# Side-chain changes in an antibody Fv modelled against a Microvirus peptidase M15A domain protein

The target was a peptidase M15A C-terminal domain-containing protein from Microvirus sp. The site combined a loop rich in charged residues with a neighbouring helical surface. Every structure and binding outcome described here was computed, and none was measured.

Target sequence: MLICFDTRIEGKTKFSEHFKAKEFACKDKTPIAFIDTHLIDLLEAIRNYYNSPVIINSAYRTYEWNKKVGGAEHSYHMKGMAADIYVKGVPCKNVALKASELLGKTGGVICYTNFVHVDIRTTERYRKGVL

Starting Fv: VH: QVQLQQSGAELARPGASVKLSCKASGYTFTDYYIQWLKQRPGQGLEWIGAILSLYNFPKFTQKFKDKATLTADKSSTTAYMQLSSLASEDSAVYYCARRGASIGRPEYWGQGTTLTVSS VL: QAVVTQESALTTSPGETVTLTCRSSTGAVTEDDYVNWVQEKPDHLFTGLIGGTTNRLPGVPARFSGSLIGDKAALIITGAQTEDEAIYFCALSNNMVLVFGGGTKLTVL

Computed backbone of the complex, before any changes:
């Protein structure tokens, strides 16, 4: 389910046990943001598996912010379907492998040096970076 | 329509084991946790544990860690709870419930299974 | 381990606003406790009402709302109806582990 929210009003609202609405907002500080609850569910599964904080470096991106940070033209971040994350005290390779297992036959996982991109795309299975 | 159908009442003796089942239908079984709860008369609700149906790595309240074993069978869309070393305090109604991780997920409960442990 | 405390019973009338409370032995209840509210009707009929302290679950009537009031979590029923007669449980969450209160029996007369 896609959620549209205003961080000025709902920013402290917990969308799940470990994640507040403001954690999904665009880093350009645009107050209106979008997030899909299936992505939140994935992040909670990872959080519960490692029992360690999941840090969201980037989630929802506006078109302008996505362009500024060099994101893909059709980035799932602009759809509220992707997050760049790391887990405190857990190597990014391990996080990427667990995310890939949880997503199964679909979804995107890209393992970078210091973070992991995850997305909940339903049309394909995309894996990159030592996976 | 989402349904959680629990197995029928159980009568057991002290020291035995029992395996309770929770058959899920009407949704994608692997997308949700199944949690288990215990209710004794006058004792309220106790949370036992939960398992993500996709894989078998459960989470427990400490009290139940050595009492309960949780599993899930994706092919039959059925969750199981085994209770071991039964004692009189294990006599209760046990519920399974589908648990959403985020606010967009409705919660559904099974009808409960009554377990009686008697000597 | 936290002890979660609720009123044992409350009585209200149709159309009235009633507030049920939920407190913790370990201190003030906060947003980090991710409070859940569950309704039990006769014959063990359980319905989830509120998750994450304030978030009404899909299909739950708009008269139910959750909040923090002082050091407690609250379930507020605005304009109680006779069908709201039930037992209401709150639970605090820590890393998925729930600790339930004893439940509040609400009578609507």
């Amino acid at each position: 389910m896609l959620i549209c929210f205003d961080t000025r009003i709902e920013g402290k609202t917990k969308f799940s046990e470990h994640f507040k609405a403001k954690e999904f907002a665009c880093k350009d500080k645009t107050p209106i943001a979008f997030i899909d609850t299936h992505l939140i569910d994935l992040l909670e599964a990872i959080r519960n598996y490692y029992n360690s904080p999941v840090i969201i470096n980037s989630a929802y991106r506006t078109y302008e912010w996505n362009k500024k940070v060099g994101g893909a033209e059709h980035s799932y971040h602009m759809k509220g379907m992707a997050a760049d994350i790391y887990v405190k005290g857990v190597p990014c390779k391990n996080v990427a492998l667990k995310a890939s297992e949880l997503l199964g036959k679909t979804g995107g996982v890209i393992c970078y040096t210091n973070f992991v991109h995850v997305d909940i795309r339903t049309t394909e299975r995309y894996r990159k970076g030592v996976l | 329509q989402v349904q959680l159908q629990q197995s029928g009442a159980e009568l057991a003796r002290p020291g035995a084991s029992v395996k309770l089942s929770c058959k899920a239908s009407g949704y994608t079984f692997t997308d949700y946790y199944i949690q288990w709860l215990k209710q004794r008369p006058g004792q309220g609700l106790e949370w036992i544990g939960a398992i993500l149906s996709l894989y078998n790595f459960p989470k427990f309240t400490q009290k139940f860690k050595d009492k309960a074993t949780l599993t899930a069978d994706k092919s039959s869309t059925t969750a199981y709870m085994q209770l071991s070393s039964l004692a009189s305090e294990d006599s209760a109604v046990y519920y399974c419930a589908r648990r959403g991780a985020s606010i967009g997920r409705p919660e559904y409960w099974g009808q409960g299974t009554t377990l009686t442990v008697s000597s | 381990q936290a002890v979660v405390t609720q009123e044992s019973a409350l009585t209200t009338s149709p159309g009235e606003t009633v507030t049920l409370t939920c407190r913790s032995s370990t201190g003030a209840v906060t947003e980090d406790d991710y409070v859940n509210w569950v309704q039990e009707k006769p014959d063990h009929l359980f319905t989830g009402l509120i998750g994450g302290t304030t978030n009404r679950l899909p299909g739950v009537p708009a008269r139910f709302s959750g909040s923090l009031i002082g050091d407690k979590a609250a379930l507020i029923i605005t304009g109680a109806q006779t069908e709201d007669e039930a037992i209401y449980f709150c639970a605090l969450s820590n890393n998925m582990v729930l600790v339930f209160g004893g439940g509040t029996k609400l009578t609507v007369l």

Numbering is sequential along each chain, and binder residues are marked VH or VL. Each candidate was made from, and compared with, the best design up to that point, called the parent sequence.

## The target loop around Lys14 and Glu17

The first candidate changed VL Ser93, a CDR-L3 residue hydrogen-bonded to target Glu17, to Lys. Predicted affinity was much lower, and no reliable pose emerged. Although lysine could in principle pair with glutamate, it was probably too long for a space that suited a small hydroxyl group.

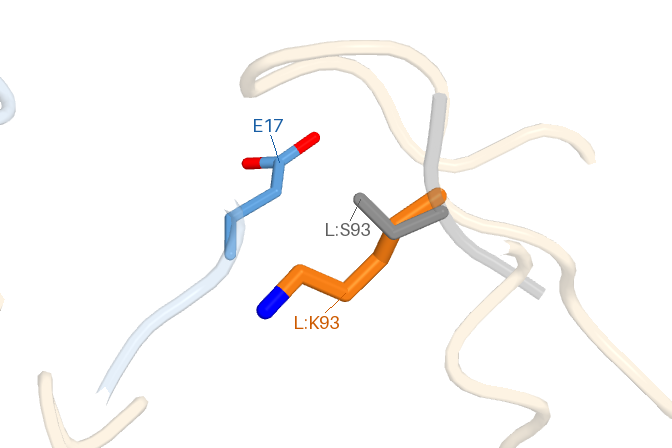
VL Ser93 to Lys beside target Glu17, with the old side chain in gray, the new one in orange and the target in blue. Throughout, dashed lines are the polar contacts of just the one model drawn; some don't hold up in repeat predictions, and the text doesn't count them.

VL Asp32 in CDR-L1, which grazed target Lys14 and Lys20, was changed to Thr. The modelled interaction got weaker, and the placement of the Fv became uncertain. Threonine branches close to the backbone, which may have suited this loop poorly.

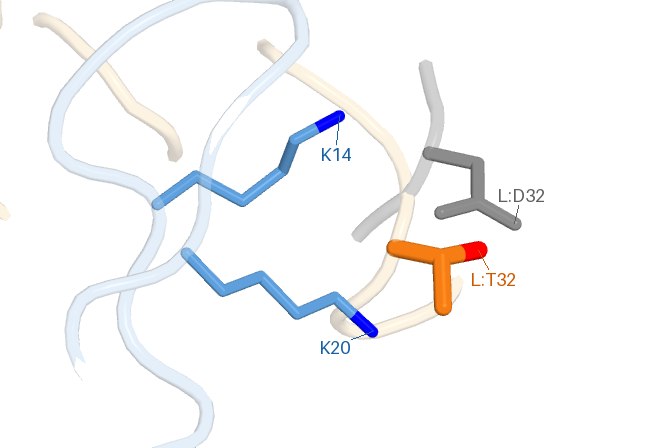
VL Asp32 to Thr, overlaid on the parent pose near target Lys14 and Lys20.

In CDR-H3, VH Arg99 to Lys altered a residue in marginal contact with target Glu17. Predicted binding was essentially unchanged, and the parent sequence was kept. The lysine made no persistent contact, and VH Phe57 lost its packing against target Tyr49, suggesting that neither contact contributed much.

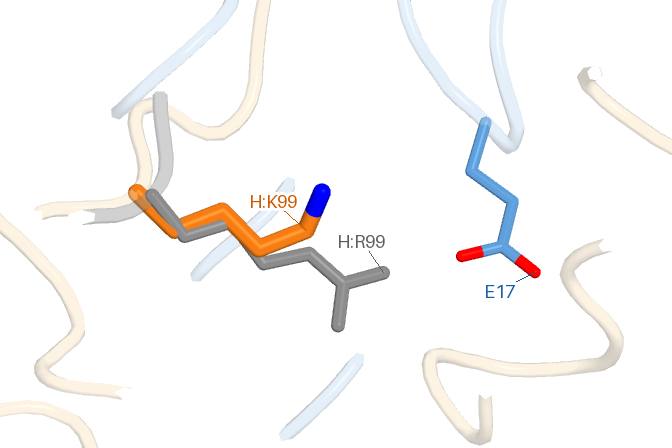
VH Arg99 to Lys, shown with target Glu17.

## The helical face and its flanking contacts

VH Tyr33 in CDR-H1 lightly touched target Ala45 and Asn48 and was changed to Glu. This was computed to be highly unfavorable, leaving no dependable pose. The ring may have supported the surrounding binder loops, and a carboxylate could have been costly to bury beside an alanine.

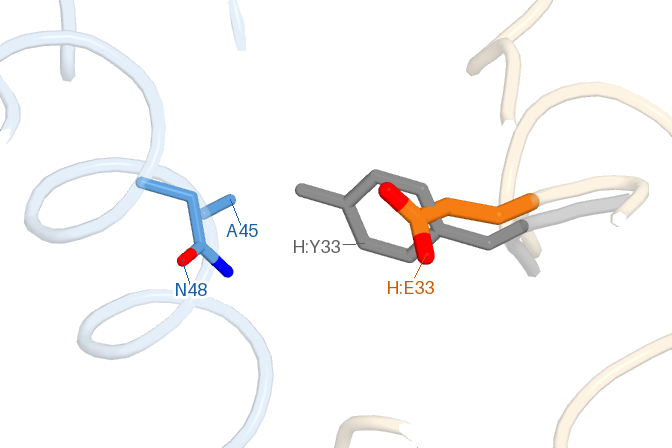
VH Tyr33 to Glu, superimposed on the parent pose with target Ala45 and Asn48.

The next candidate changed VH Leu54, which packed against target Leu102 from CDR-H2, to Pro. Predicted binding was reduced, and the complex could not be modelled with confidence. Proline shortens the hydrophobic reach and restricts the backbone, and either effect could have been responsible.

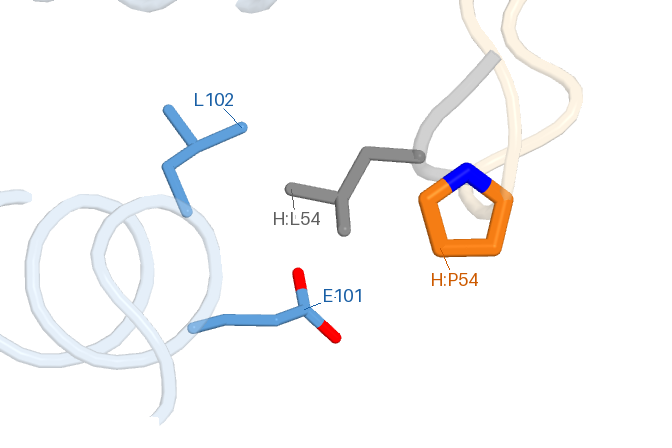
VH Leu54 to Pro near target Glu101 and Leu102.

VH Leu52 to Asn, VH Leu54 to Pro and VL Asp32 to Tyr were then combined. In the parent sequence, VH Leu52 grazed target Ala45 and Leu102, VH Leu54 rested on target Leu102, and VL Asp32 lay just within reach of target Lys14 and Lys20. The set was predicted to impair binding severely and gave no reliable pose. The proline had been unfavorable alone, but the effects of the other changes could not be separated.

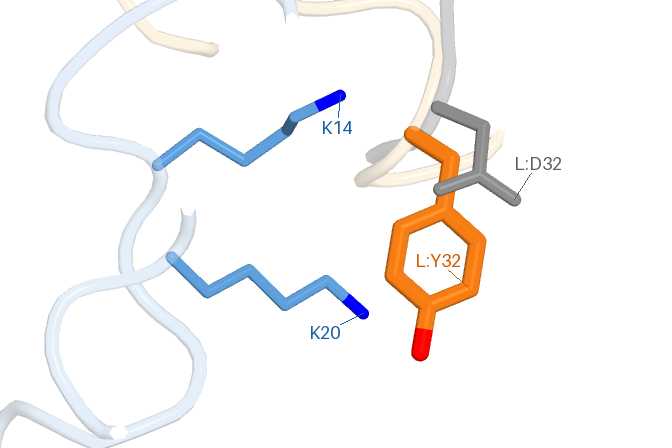
VL Asp32 to Tyr, overlaid on the parent pose beside target Lys14 and Lys20.

VL Asp32, with its slight contacts to target Lys14 and Lys20, was next changed to Asn alone. Predicted affinity stayed about the same, and the change was not adopted. Asparagine brushed the same lysines. It keeps the shape of aspartate without the charge, so the contrast with threonine suggested that shape mattered more than charge here.

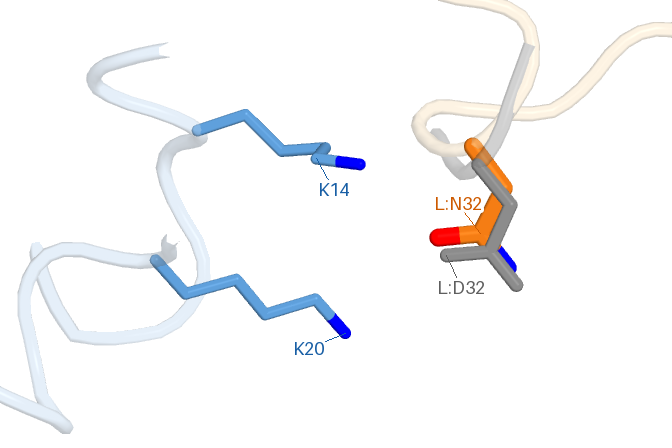
VL Asp32 to Asn with target Lys14 and Lys20.

Another candidate carried VH Lys59 to Tyr, VH Ile103 to Thr and VH Gly104 to Gln. The isoleucine had packed against target Ile3 and Phe15 and shared a backbone hydrogen bond with the latter. The lysine had skimmed target Asn48 and Asn51, and the glycine target Met1 and Thr37. The modelled interaction got much weaker, with no trustworthy pose. Lost hydrophobic packing or crowding at the former glycine could have disturbed CDR-H3, although no single change was isolated.

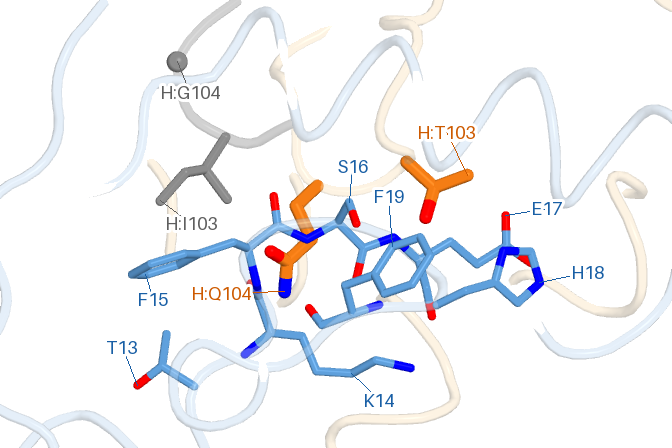
VH Ile103 to Thr and VH Gly104 to Gln, laid onto the parent pose along target Thr13 to Phe19.

## Aromatic positions and their neighbours

VH Thr30 to Pro, VH Tyr55 to Phe and VL Tyr34 to Trp were introduced together. VH Thr30 had no persistent contact, VH Tyr55 grazed target Tyr49, and VL Tyr34 lay against target Lys14, Ser16 and Glu17. Predicted binding was improved, and this candidate became the parent sequence.

VH Phe55 now packed against target Asp41 and Leu42, VL Trp34 kept the tyrosine's partners, and VH Pro30 made no steady contact. VH Asp31 gained packing and a hydrogen bond with target His38, and VH Leu52 met target Asp41. Meanwhile, VH Leu54, Phe57 and Ala101 lost their packing on target Leu102, Tyr49 and Asp41, respectively. Removing the hydroxyl at VH position 55 may have let the ring settle against the helix, but the gain could be assigned only to the set.

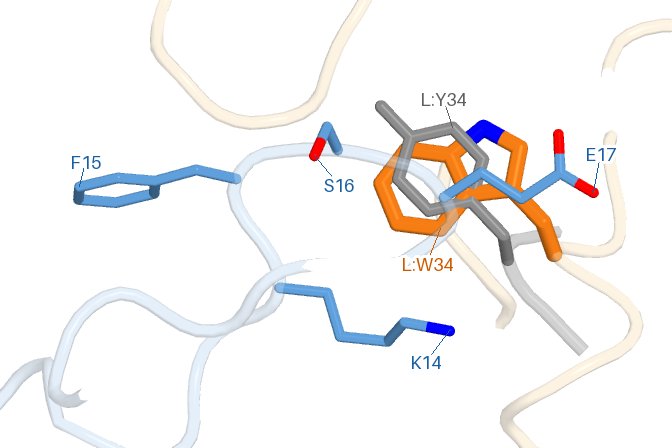
VL Tyr34 to Trp against target Lys14, Phe15, Ser16 and Glu17.

The following candidate combined VH Asp31 to Thr, VH Leu54 to Ala and VH Ser102 to Lys. In the new parent sequence, the aspartate and leucine both packed against target His38, the aspartate also hydrogen-bonded to it, and the serine bonded to the backbone of target Lys14. Predicted affinity was far lower, and the pose was unresolved. Weakened contacts around target His38 and poor accommodation of a long, charged lysine were both plausible causes.

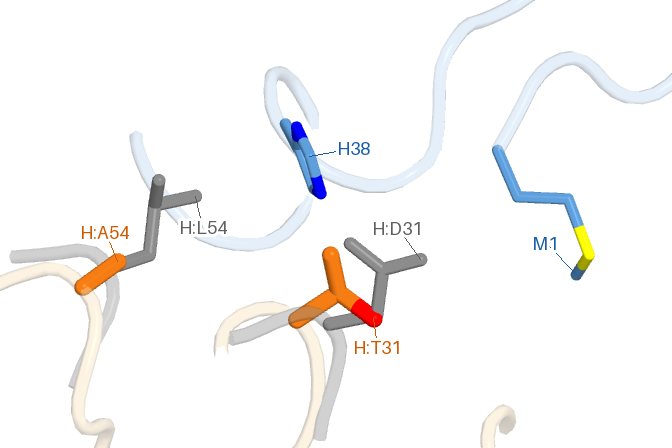
VH Asp31 to Thr and VH Leu54 to Ala, overlaid on the parent pose with target Met1 and His38.

VL Trp34, which covered target Lys14, Ser16 and Glu17, was changed to Gln. Predicted binding was sharply reduced, and no convincing complex was obtained. Since tyrosine and tryptophan had both packed here, this stretch of target loop probably needed a broad aromatic face that a flexible amide could not supply.

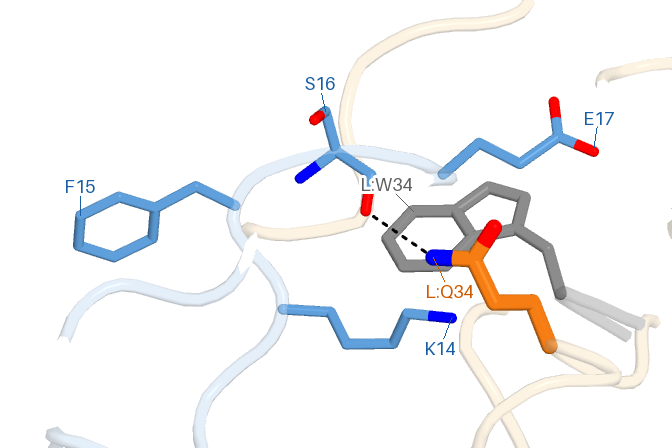
VL Trp34 to Gln beside target Lys14 through Glu17.

## The CDR3 loops and CDR-H2

VH Ile103 to Leu altered the side chain resting on target Ile3 and Phe15. The change was computed to be roughly neutral and was not carried forward. Leucine kept both contacts and reached target Thr37, while VH Arg105 lost its hydrogen bond to that threonine and VH Phe57 regained target Tyr49. The position appeared to accept either aliphatic shape, and the added contacts brought no clear benefit.

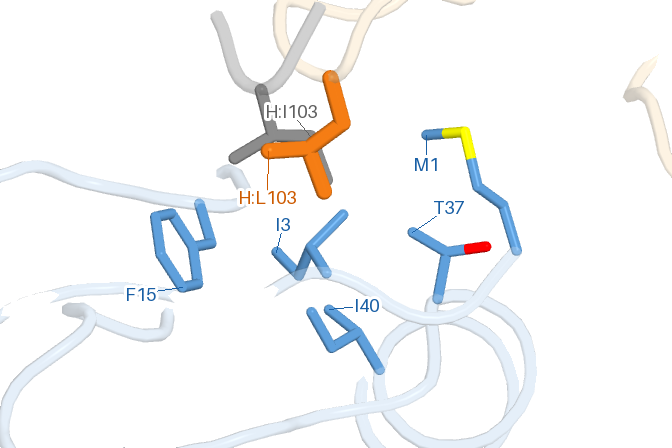
VH Ile103 to Leu among target Met1, Ile3, Phe15, Thr37 and Ile40.

In CDR-L3, VL Asn94 made only glancing contact with target Glu17 and was changed to Pro. The modelled interaction became far weaker, without a credible pose. Proline may have distorted the backbone that presented the neighbouring VL residues to target Glu17.

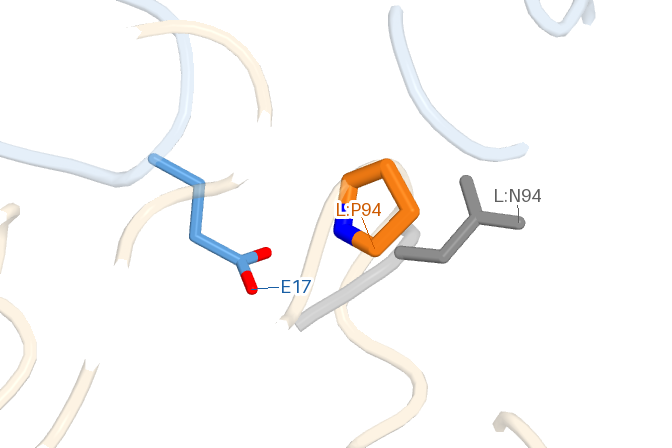
VL Asn94 to Pro near target Glu17.

VH Arg105 to Asn, VL Asp32 to Tyr and VL Asn95 to His formed the next candidate. The arginine had packed against and hydrogen-bonded to target Thr37 and formed a salt bridge with target Asp41, while the aspartate by now paired with target Lys14. VL Asn95 had hydrogen bonds to target Glu17, His18 and Asn51 and rested on target Asn48. The combination was computed to be strongly unfavorable, and the Fv could not be placed reliably. Removing polar partners from both chains at once was a likely cause, though their individual shares remained unknown.

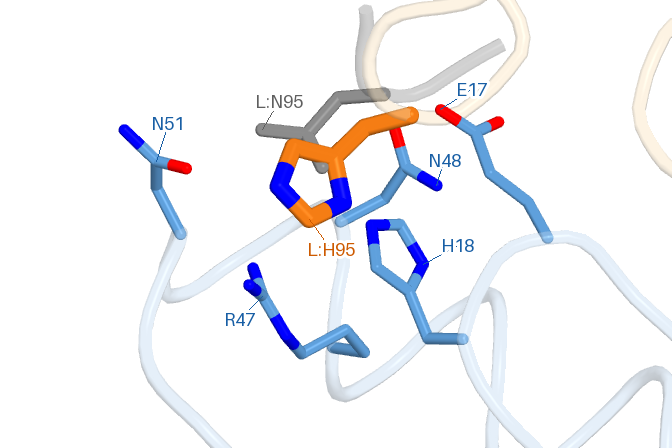
VL Asn95 to His, superimposed on the parent pose with target Glu17, His18, Arg47, Asn48 and Asn51.

VH Ser102, hydrogen-bonded to the backbone of target Lys14, was changed to Ile. Predicted affinity was higher, and the change entered the parent sequence. Isoleucine packed against target Thr37, Ile40 and Asp41, while VH Phe55 gained target Leu103 and VL Trp34 gained target Phe15. Nonpolar packing against the helix apparently outweighed the lost hydrogen bond.

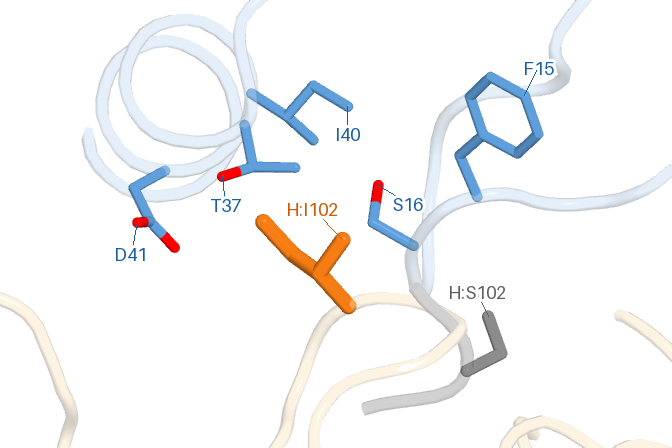
VH Ser102 to Ile, with the earlier binder laid onto the new pose, near target Phe15, Ser16, Thr37, Ile40 and Asp41.

VH Pro58, a CDR-H2 residue without persistent target contact, was changed to Glu. This was predicted to improve binding and was retained. The glutamate made no steady contact either, but VH Phe55 added packing against target His38 and Ile120, and VH Asn56 gained a hydrogen bond to the backbone of target Glu101. The effect was presumably indirect, with removal of the proline perhaps freeing the loop to fit more closely.

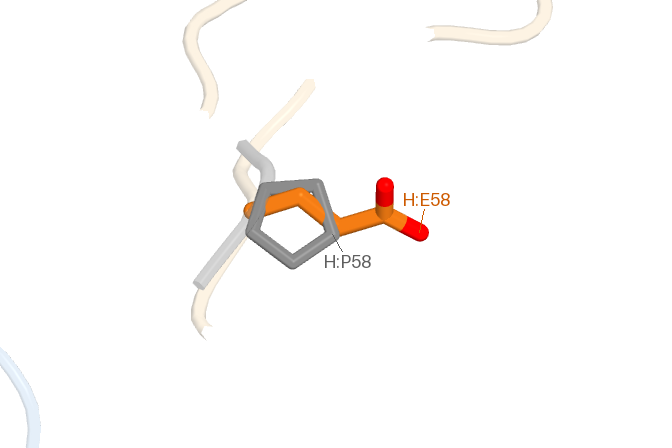
VH Pro58 to Glu, with no target residue near enough to be drawn.

## The assembled interface

The best design carried VH Thr30 to Pro, Tyr55 to Phe, Pro58 to Glu and Ser102 to Ile, together with VL Tyr34 to Trp. Its predicted affinity was much higher than that of the starting Fv, and its interface was modelled with confidence.

Final Fv: VH: QVQLQQSGAELARPGASVKLSCKASGYTFPDYYIQWLKQRPGQGLEWIGAILSLFNFEKFTQKFKDKATLTADKSSTTAYMQLSSLASEDSAVYYCARRGAIIGRPEYWGQGTTLTVSS VL: QAVVTQESALTTSPGETVTLTCRSSTGAVTEDDWVNWVQEKPDHLFTGLIGGTTNRLPGVPARFSGSLIGDKAALIITGAQTEDEAIYFCALSNNMVLVFGGGTKLTVL

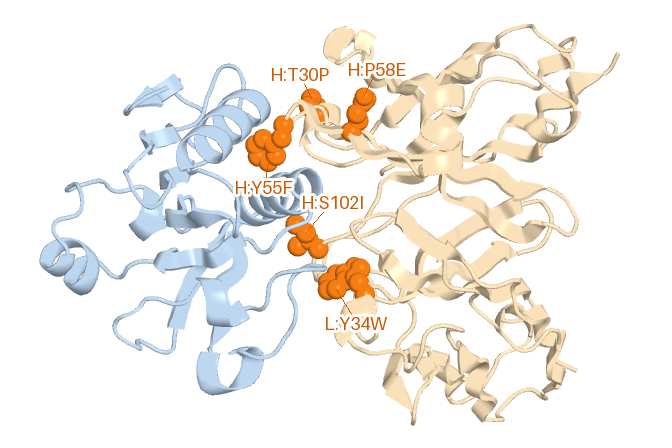
The final complex, with the target in pale blue, the binder in pale orange and side chains that differ from the start as orange spheres.

On the target's helical face, the predictions favored hydrophobic side chains: Phe at VH 55 against target His38, Leu42, Leu102, Leu103 and Ile120, and Ile at VH 102 against target Thr37 and Ile40. Along the target loop, they favored an aromatic ring at VL 34 and accepted Ile or Leu at VH 103 beside target Phe15. Polar contacts completed the interface, with a small hydrogen-bonding Ser at VL 93 and the CDR-L3 backbone holding target Glu17. VH Arg105 and VL Asp32 paired with target Asp41 and Lys14, although neither salt bridge was tested in isolation.

The predictions disfavored Lys at VL 93, Thr at VL 32, and flexible polar replacements for the rings at VH 33 and VL 34. They also argued against proline at VH 54, VH 58 and VL 94, where loop shape seemed to matter even when direct contact was slight or absent.